Editing a nanobody against a Morganella DUF551 protein

The target is a DUF551 domain-containing protein from Morganella, possibly just one domain of it: MQNRISHIEPQRDEYGFWSHPEIPAMEAPDEVKAWLNENNLEYGRTNLEDDLNSDDPAWVAYFENGNPDCSLWQPTPPAGDGWIMAWITDTDDGPACVWVRYKD

The starting nanobody, numbered sequentially along its chain, is: QVQLQESGGGLVQAGGSLRLSCAASGTIVSLSTSGWYRQAPGKEREFVATIYRLGGTEYADSVKGRFTISRDNAKNTVYLQMNSLKPEDTAVYYCAVMDADPLPAYYWGQGTQVTVSS

The predicted pose of the binder on its target:
Amino acid sequence: MQNRISHIEPQRDEYGFWSHPEIPAMEAPDEVKAWLNENNLEYGRTNLEDDLNSDDPAWVAYFENGNPDCSLWQPTPPAGDGWIMAWITDTDDGPACVWVRYKD
Amino acid sequence: QVQLQESGGGLVQAGGSLRLSCAASGTIVSLSTSGWYRQAPGKEREFVATIYRLGGTEYADSVKGRFTISRDNAKNTVYLQMNSLKPEDTAVYYCAVMDADPLPAYYWGQGTQVTVSS
Repeated sequence: MQNRISHIEPQRDEYGFWSHPEIPAMEAPDEVKAWLNENNLEYGRTNLEDDLNSDDPAWVAYFENGNPDCSLWQPTPPAGDGWIMAWITDTDDGPACVWVRYKD
Repeated sequence: QVQLQESGGGLVQAGGSLRLSCAASGTIVSLSTSGWYRQAPGKEREFVATIYRLGGTEYADSVKGRFTISRDNAKNTVYLQMNSLKPEDTAVYYCAVMDADPLPAYYWGQGTQVTVSS
């Protein structure tokens, strides 16, 4: 059983990516969905591409210039209270931030 | 079906070198974050190195300056060059590829043993 996930200020690496240290590395999407259910968590996702205007320096650096560094991007949390940042990760659609929240 | 096959492990004297390979199928490593992790007996699996989709690399402090991650997109293969090996590097080394759609999850290889004798 997982202890409750703490809100932690992200310690982003030199490219701006981060994984919450209390969240285990998990295999395949099915294991992650099972983990969310076991811990009574829901998730939200913010993609850099949609979160910023296409003239924003962070958007231009990643999508136009091919710069892997997304450190200037400050992901917008989903609507509502209680969101905990879980991952800032690199995807084939660009950088994404995944948030989790207890359903209670 | 994603499959990752590690090779290149073995027994080596301290101070020596090994190059690990991870041949991938069912995924394209140039479109994913890839990495290497290791697990010593009685210890938790720990991060070693990652290479991001656009080519940035990160390393655990314990291997920085000695290990280099790279990939060959034409061969769909990720590499770990390990130099100046120490007995503390003894572990099973796992290749990992992250699938982050919709949630971050890792596909893992079967592992390759690296043993560094003093």

All structures and outcomes here are predictions from a structural model, plausible but untested by experiment.

What happens when A105G removes the methyl group of the binder's Ala105, which rests against target Ala28 and Pro29 from CDR3? The variant ranks better and becomes the running best. Gly105 only grazes the target, but binder Pro102 now reaches target Tyr43, and binder Leu103 reaches target Leu36. Losing the methyl probably lets the loop settle into this hydrophobic patch.

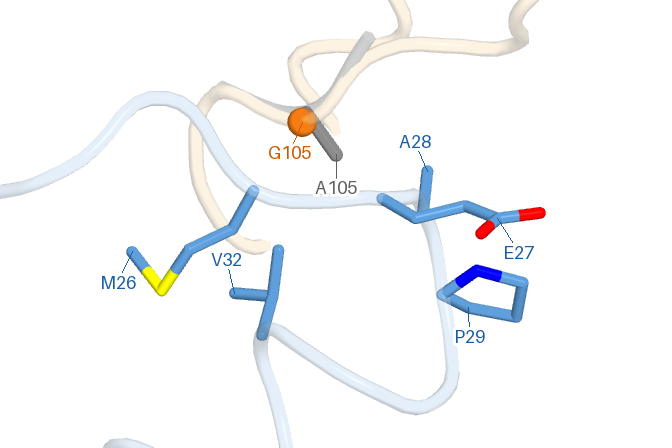
A105G near target Met26, Ala28, Pro29 and Val32, with the old side chain gray, the new one orange and the target's residues blue. The close-ups each come from a single predicted structure, whose polar contacts are dashed; the text counts only contacts that most of the models share.

Binder Gly56, in CDR2, brushes target Tyr15 and Pro68. What does G56S do there? This variant ranks far worse, and its placement on the target becomes uncertain. Such light contacts do not explain the loss, but the loop may need a backbone shape that glycine adopts more easily.

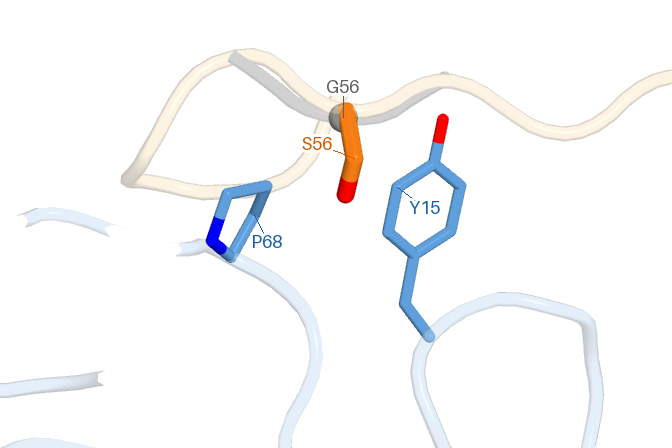
G56S overlaid on the earlier design's pose, with target Tyr15 and Pro68.

In CDR3, binder Pro104 lies against target Trp87 and Val98. How does P104Y, which exchanges its small ring for an aromatic one, compare? It ranks far worse, with no reliable binding arrangement predicted. Tyrosine may be too bulky here, and it also gives up proline's restraint on the backbone.

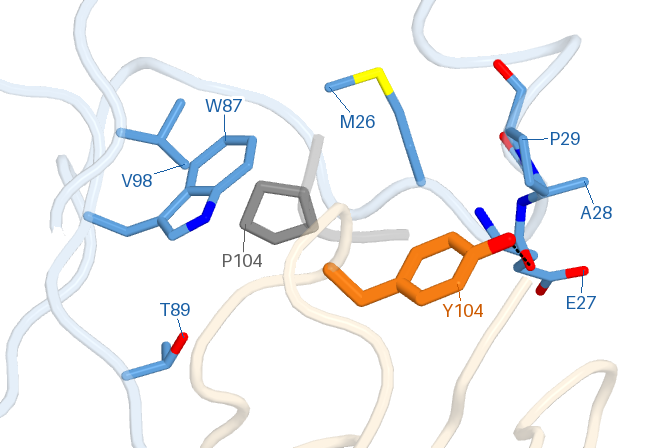
P104Y with target Trp87, Thr89, Val98 and the stretch from Met26 to Pro29.

Binder Tyr52, in CDR2, hydrogen-bonds to target Asp13 and leans on Tyr15, Phe17 and Asp90. What follows from Y52M? The design ranks far worse and cannot be placed with confidence. Methionine is hydrophobic, but it offers neither a flat ring nor a hydroxyl, and either could be what the site misses.

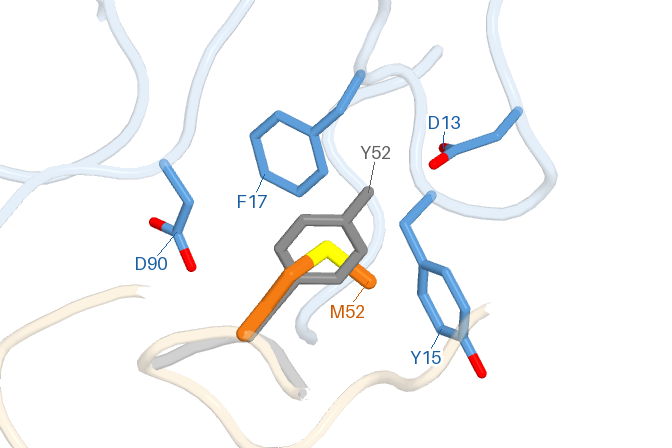
Y52M set onto the earlier design's pose, with target Asp13, Tyr15, Phe17 and Asp90.

What about T33A and M98L together? Binder Thr33, in CDR1, hydrogen-bonds to the backbone of target Asp90, while binder Met98, in CDR3, contacts target Thr89. The pair ranks better, and both edits are carried forward. Ala33 sits against Asp90 and bonds to it through its own backbone, while Leu98 just skims Thr89 and Asp90. Binder Ser32 trades a hydrogen bond to target Asp92 for contact with Thr91, and binder Thr57 gains a backbone hydrogen bond to target Tyr15. More compact side chains may ease the fit, though neither edit can be credited alone.

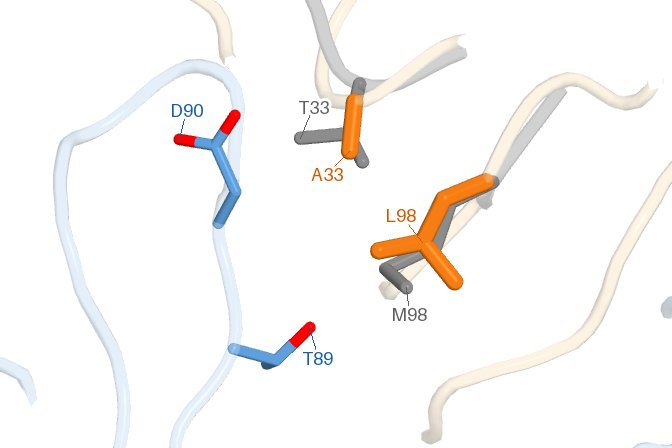
T33A and M98L beside target Thr89 and Asp90.

Binder Leu103, in CDR3, nestles among target Val32, Leu36, Tyr43 and Val98. How does the glutamate of L103E fare? It ranks far worse, leaving no trustworthy pose. The likely reason is that a carboxylate must shed water to enter this greasy patch and finds little there to compensate.

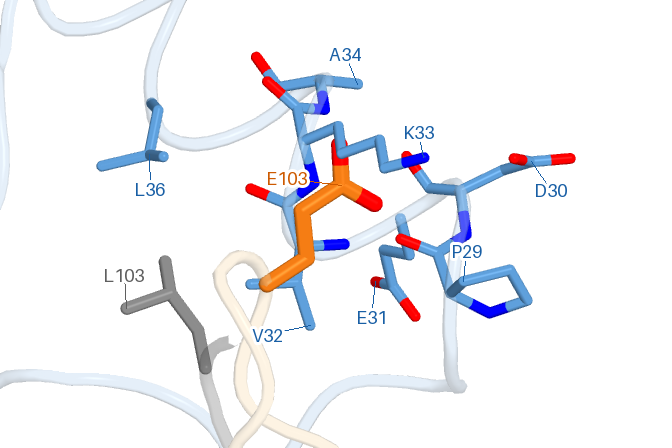
L103E superimposed on the earlier design's pose, with target Pro29, Val32, Leu36 and their neighbours.

Binder Gly105 lightly touches target Met26, Ala28 and Val32. What if G105T puts a threonine there? The result ranks far worse, even though Thr105 makes fuller contact with target Glu27, Ala28 and Pro29. Across the interface, binder Ala33 loses its hold on target Asp90, while binder Ser32 and Arg53 shift their contacts. With glycine ahead of both alanine and threonine, a side chain here seems to get in the way of the overall fit.

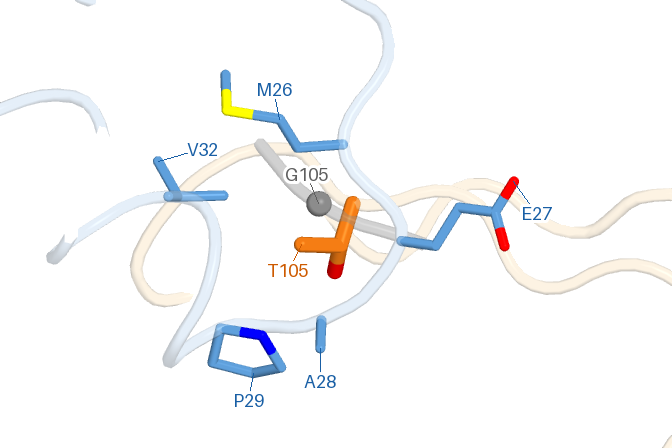
G105T beside target Met26, Glu27, Ala28, Pro29 and Val32.

In CDR2, binder Leu54 meets target Tyr62, Gly66 and Pro68. What is the effect of shortening it with L54V? The variant ranks worse. Val54 keeps those partners and adds target Asn67, but binder Ala33 and Thr57 lose their backbone hydrogen bonds to target Asp90 and Tyr15. The shorter, branched side chain may keep its contacts only by shifting the binder.

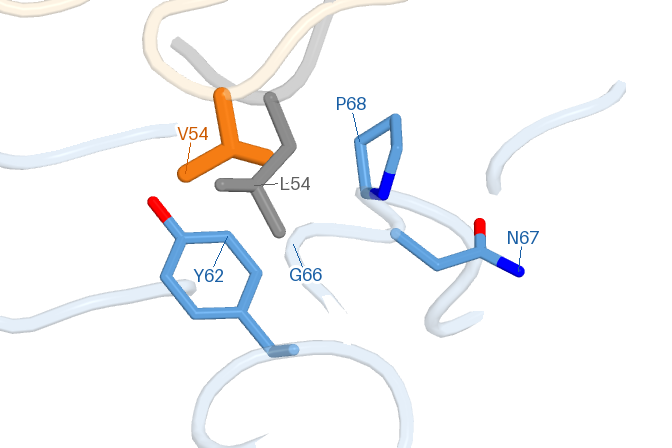
L54V with target Tyr62, Gly66, Asn67 and Pro68.

How do Y52P and L98Y behave as a pair? Binder Tyr52 bonds to target Asp13 and touches Tyr15, Phe17 and Asp90, while binder Leu98 grazes target Thr89 and Asp90. Together the edits rank far worse, and no dependable pose emerges. Losing Tyr52 could be enough, judging by the methionine variant, but crowding at position 98 may contribute.

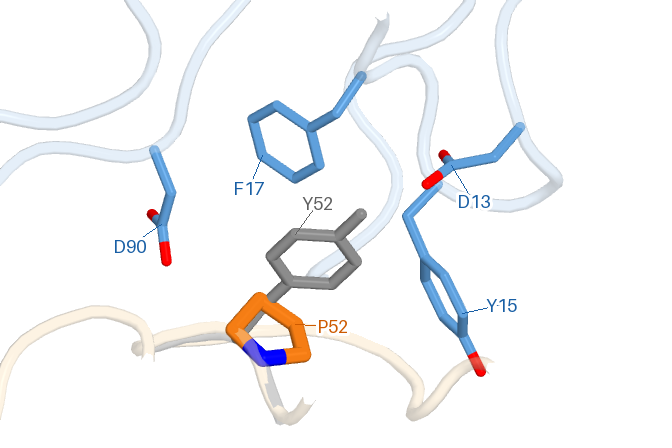
Y52P placed on the earlier design's pose, with target Asp13, Tyr15, Phe17 and Asp90.

Binder Glu58, in CDR2, touches target Asp13, Glu14 and Tyr15. It hydrogen-bonds to the backbone of Glu14, but its charge lies close to both acidic side chains. Where does E58L leave the design? It ranks better and takes over as the running best. Leu58 still lies against Asp13 and Glu14. Relief from charge repulsion probably outweighs losing the hydrogen bond and some contacts made by binder Ala33, Pro102 and Tyr106.

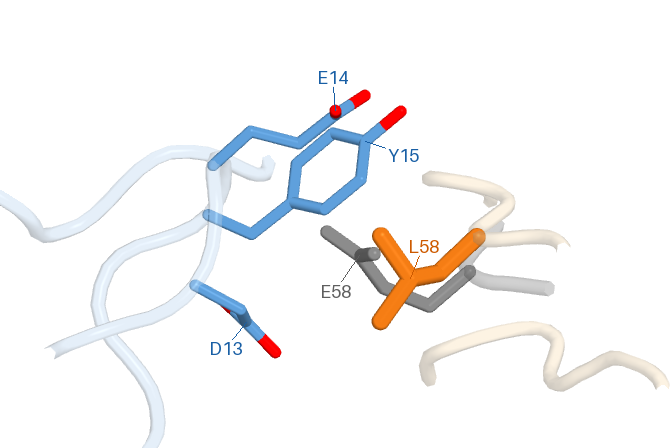
E58L next to target Asp13, Glu14 and Tyr15.

Binder Ser30, in CDR1, hydrogen-bonds to target Asp92. What comes of S30D? The ranking is about the same, so the edit is not kept. Asp30 brings a like charge close to Asp92, and binder Tyr106 loses a backbone hydrogen bond to target Ala28. The contacts do not explain why this costs so little, although water might screen the charges.

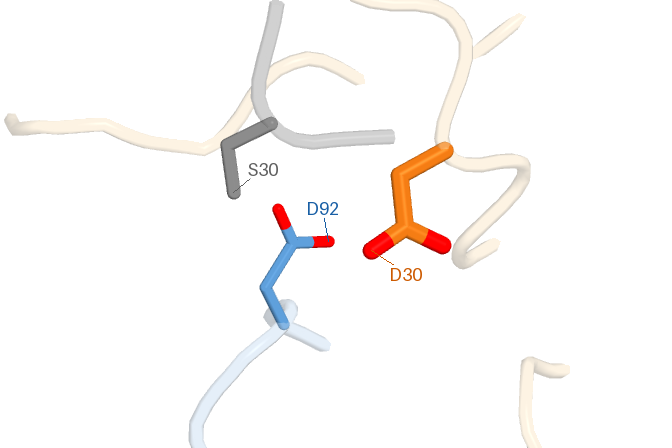
S30D near target Asp92, with the old binder laid onto the new pose.

Binder Leu98 only skims target Thr89 and Asp90. What does trimming it with L98V do? This variant ranks better and is the new running best. Val98 has no steady contact with the target, but binder Leu103 gains target Trp87 and binder Tyr106 regains target Ala25. In CDR1, binder Ser30, Ser32 and Ala33 give up interactions with target Asp92, Thr91 and Asp90. The benefit seems indirect, with a smaller residue perhaps letting CDR3 seat itself more snugly.

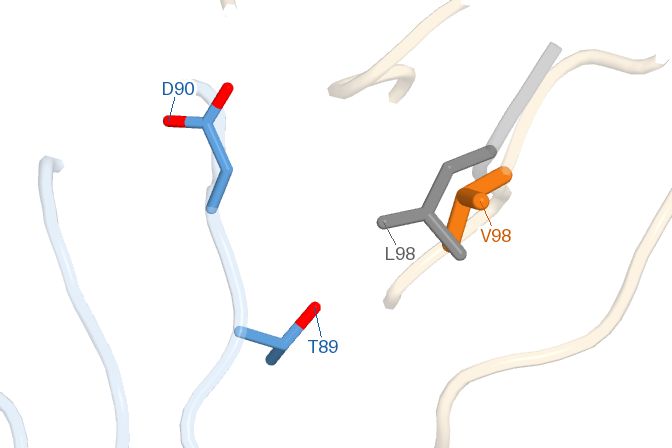
L98V with target Thr89 and Asp90.

What happens when L31V is combined with Y52R? Binder Leu31, in CDR1, brushes target Asp92, and binder Tyr52 retains its hydrogen bond to target Asp13 and its contacts with Tyr15, Phe17 and Asp90. The combination ranks far worse, with its position on the target unresolved. The loss of Tyr52 is the likelier cause, though this variant cannot separate the edits.

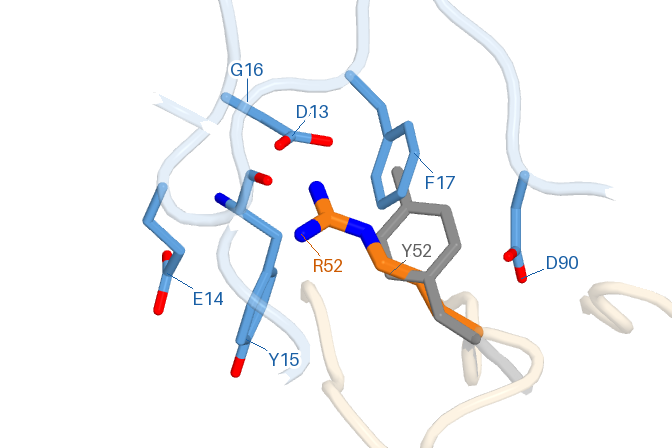
Y52R overlaid on the earlier design's pose, with target Asp13, Tyr15, Phe17 and Asp90.

Binder Val29, in CDR1, makes only glancing contact with target Asp92. How does V29P compare? It ranks about level, and the running best stands. Pro29 has no steady partner on the target, while binder Ser30 recovers its hydrogen bond to Asp92. That bond evidently need not improve the ranking, which suggests that this end of CDR1 is peripheral.

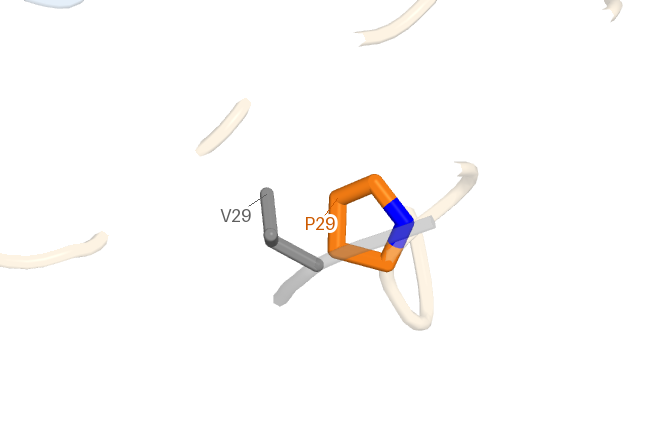
V29P, with no target residue close enough to be drawn.

What does Y52L do to the spot where binder Tyr52 bonds to target Asp13 and meets Tyr15, Phe17 and Asp90? The variant ranks far worse, and the model finds no convincing placement. Leucine, like methionine, supplies hydrophobic bulk without a ring or hydroxyl, and that appears insufficient.

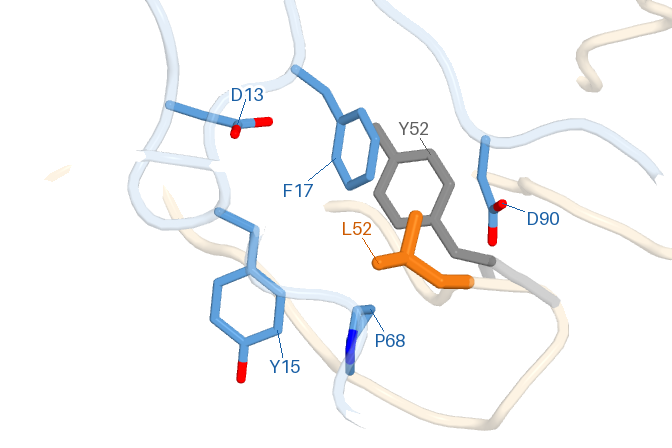
Y52L among target Asp13, Tyr15, Phe17, Pro68 and Asp90.

In CDR3, binder Ala100 touches target Thr91 and makes a backbone hydrogen bond to target Arg45. What is the effect of A100G? The ranking is essentially unchanged, and alanine stays. Gly100 loses the Thr91 contact but keeps the hydrogen bond, so the methyl group seems to contribute little.

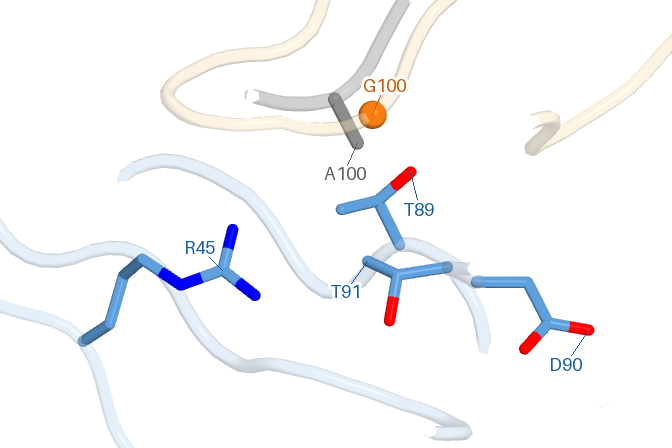
A100G with target Arg45, Thr89, Asp90 and Thr91.

And Y52R by itself, putting a positive charge where binder Tyr52 engages target Asp13, Tyr15, Phe17 and Asp90? It ranks far worse, with no credible pose. This edit is thus enough to account for the earlier paired result, while the effect of L31V remains unknown. Even beside two aspartates, an opposite charge apparently cannot replace the fit of tyrosine.

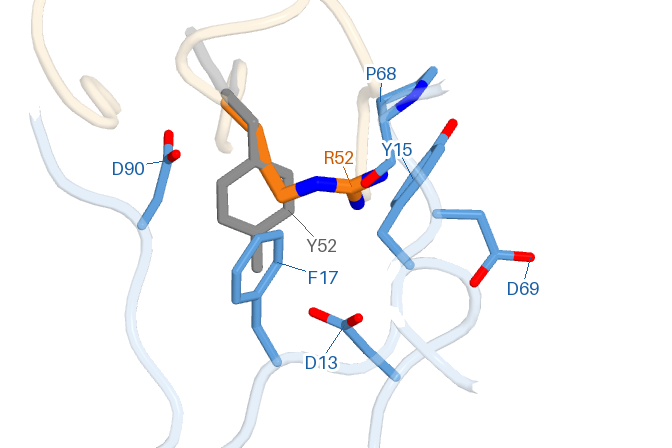
Y52R set onto the earlier design's pose, with target Asp13, Tyr15, Phe17, Asp69 and Asp90.

The best design overall carries T33A, E58L, M98V and A105G relative to the start. It ranks far better than the starting nanobody, and its interface is predicted with confidence. Its sequence is: QVQLQESGGGLVQAGGSLRLSCAASGTIVSLSASGWYRQAPGKEREFVATIYRLGGTLYADSVKGRFTISRDNAKNTVYLQMNSLKPEDTAVYYCAVVDADPLPGYYWGQGTQVTVSS

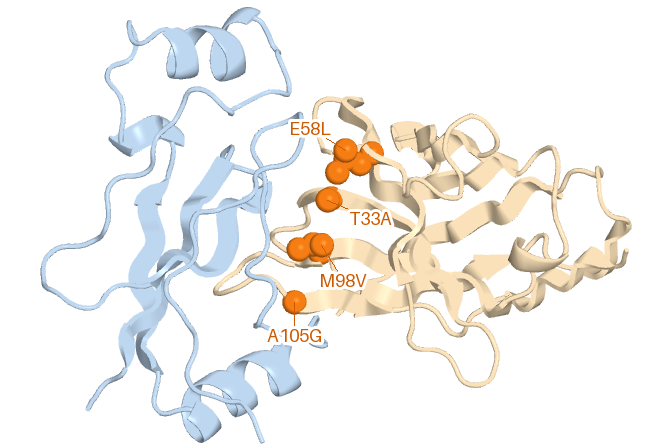
The whole final complex, with the target pale blue, the binder pale orange and the side chains that differ from the start as orange spheres.

So what does this target want from a binder? In CDR2, the predictions favor tyrosine at position 52, bonding to target Asp13 and lying against Tyr15 and Phe17. They prefer leucine at 54 against target Tyr62 and Pro68, glycine at 56, and an uncharged residue such as leucine at 58 beside target Asp13 and Glu14. Binder Arg53 forms a modelled salt bridge with target Asp92, though no variant tests it.

In CDR3, they favor a hydrophobic residue at 103, where leucine meets target Val32, Leu36, Tyr43, Trp87 and Val98, followed by Pro104 against target Trp87. Backbone hydrogen bonds run from binder Ala100 and Pro102 to target Arg45, and from binder Tyr106 to target Met26 and Ala28. Small residues, valine at 98 and glycine at 105, seem to help the loop settle, while binder positions 29, 30 and 100 tolerate the edits tried.

The predictions argue against replacing binder Tyr52 or Gly56, shortening Leu54, placing an acid at 58 or 103, and adding bulk at 104 or 105. Touching more of the target at one position is no advantage if the rest of the binder fits less well.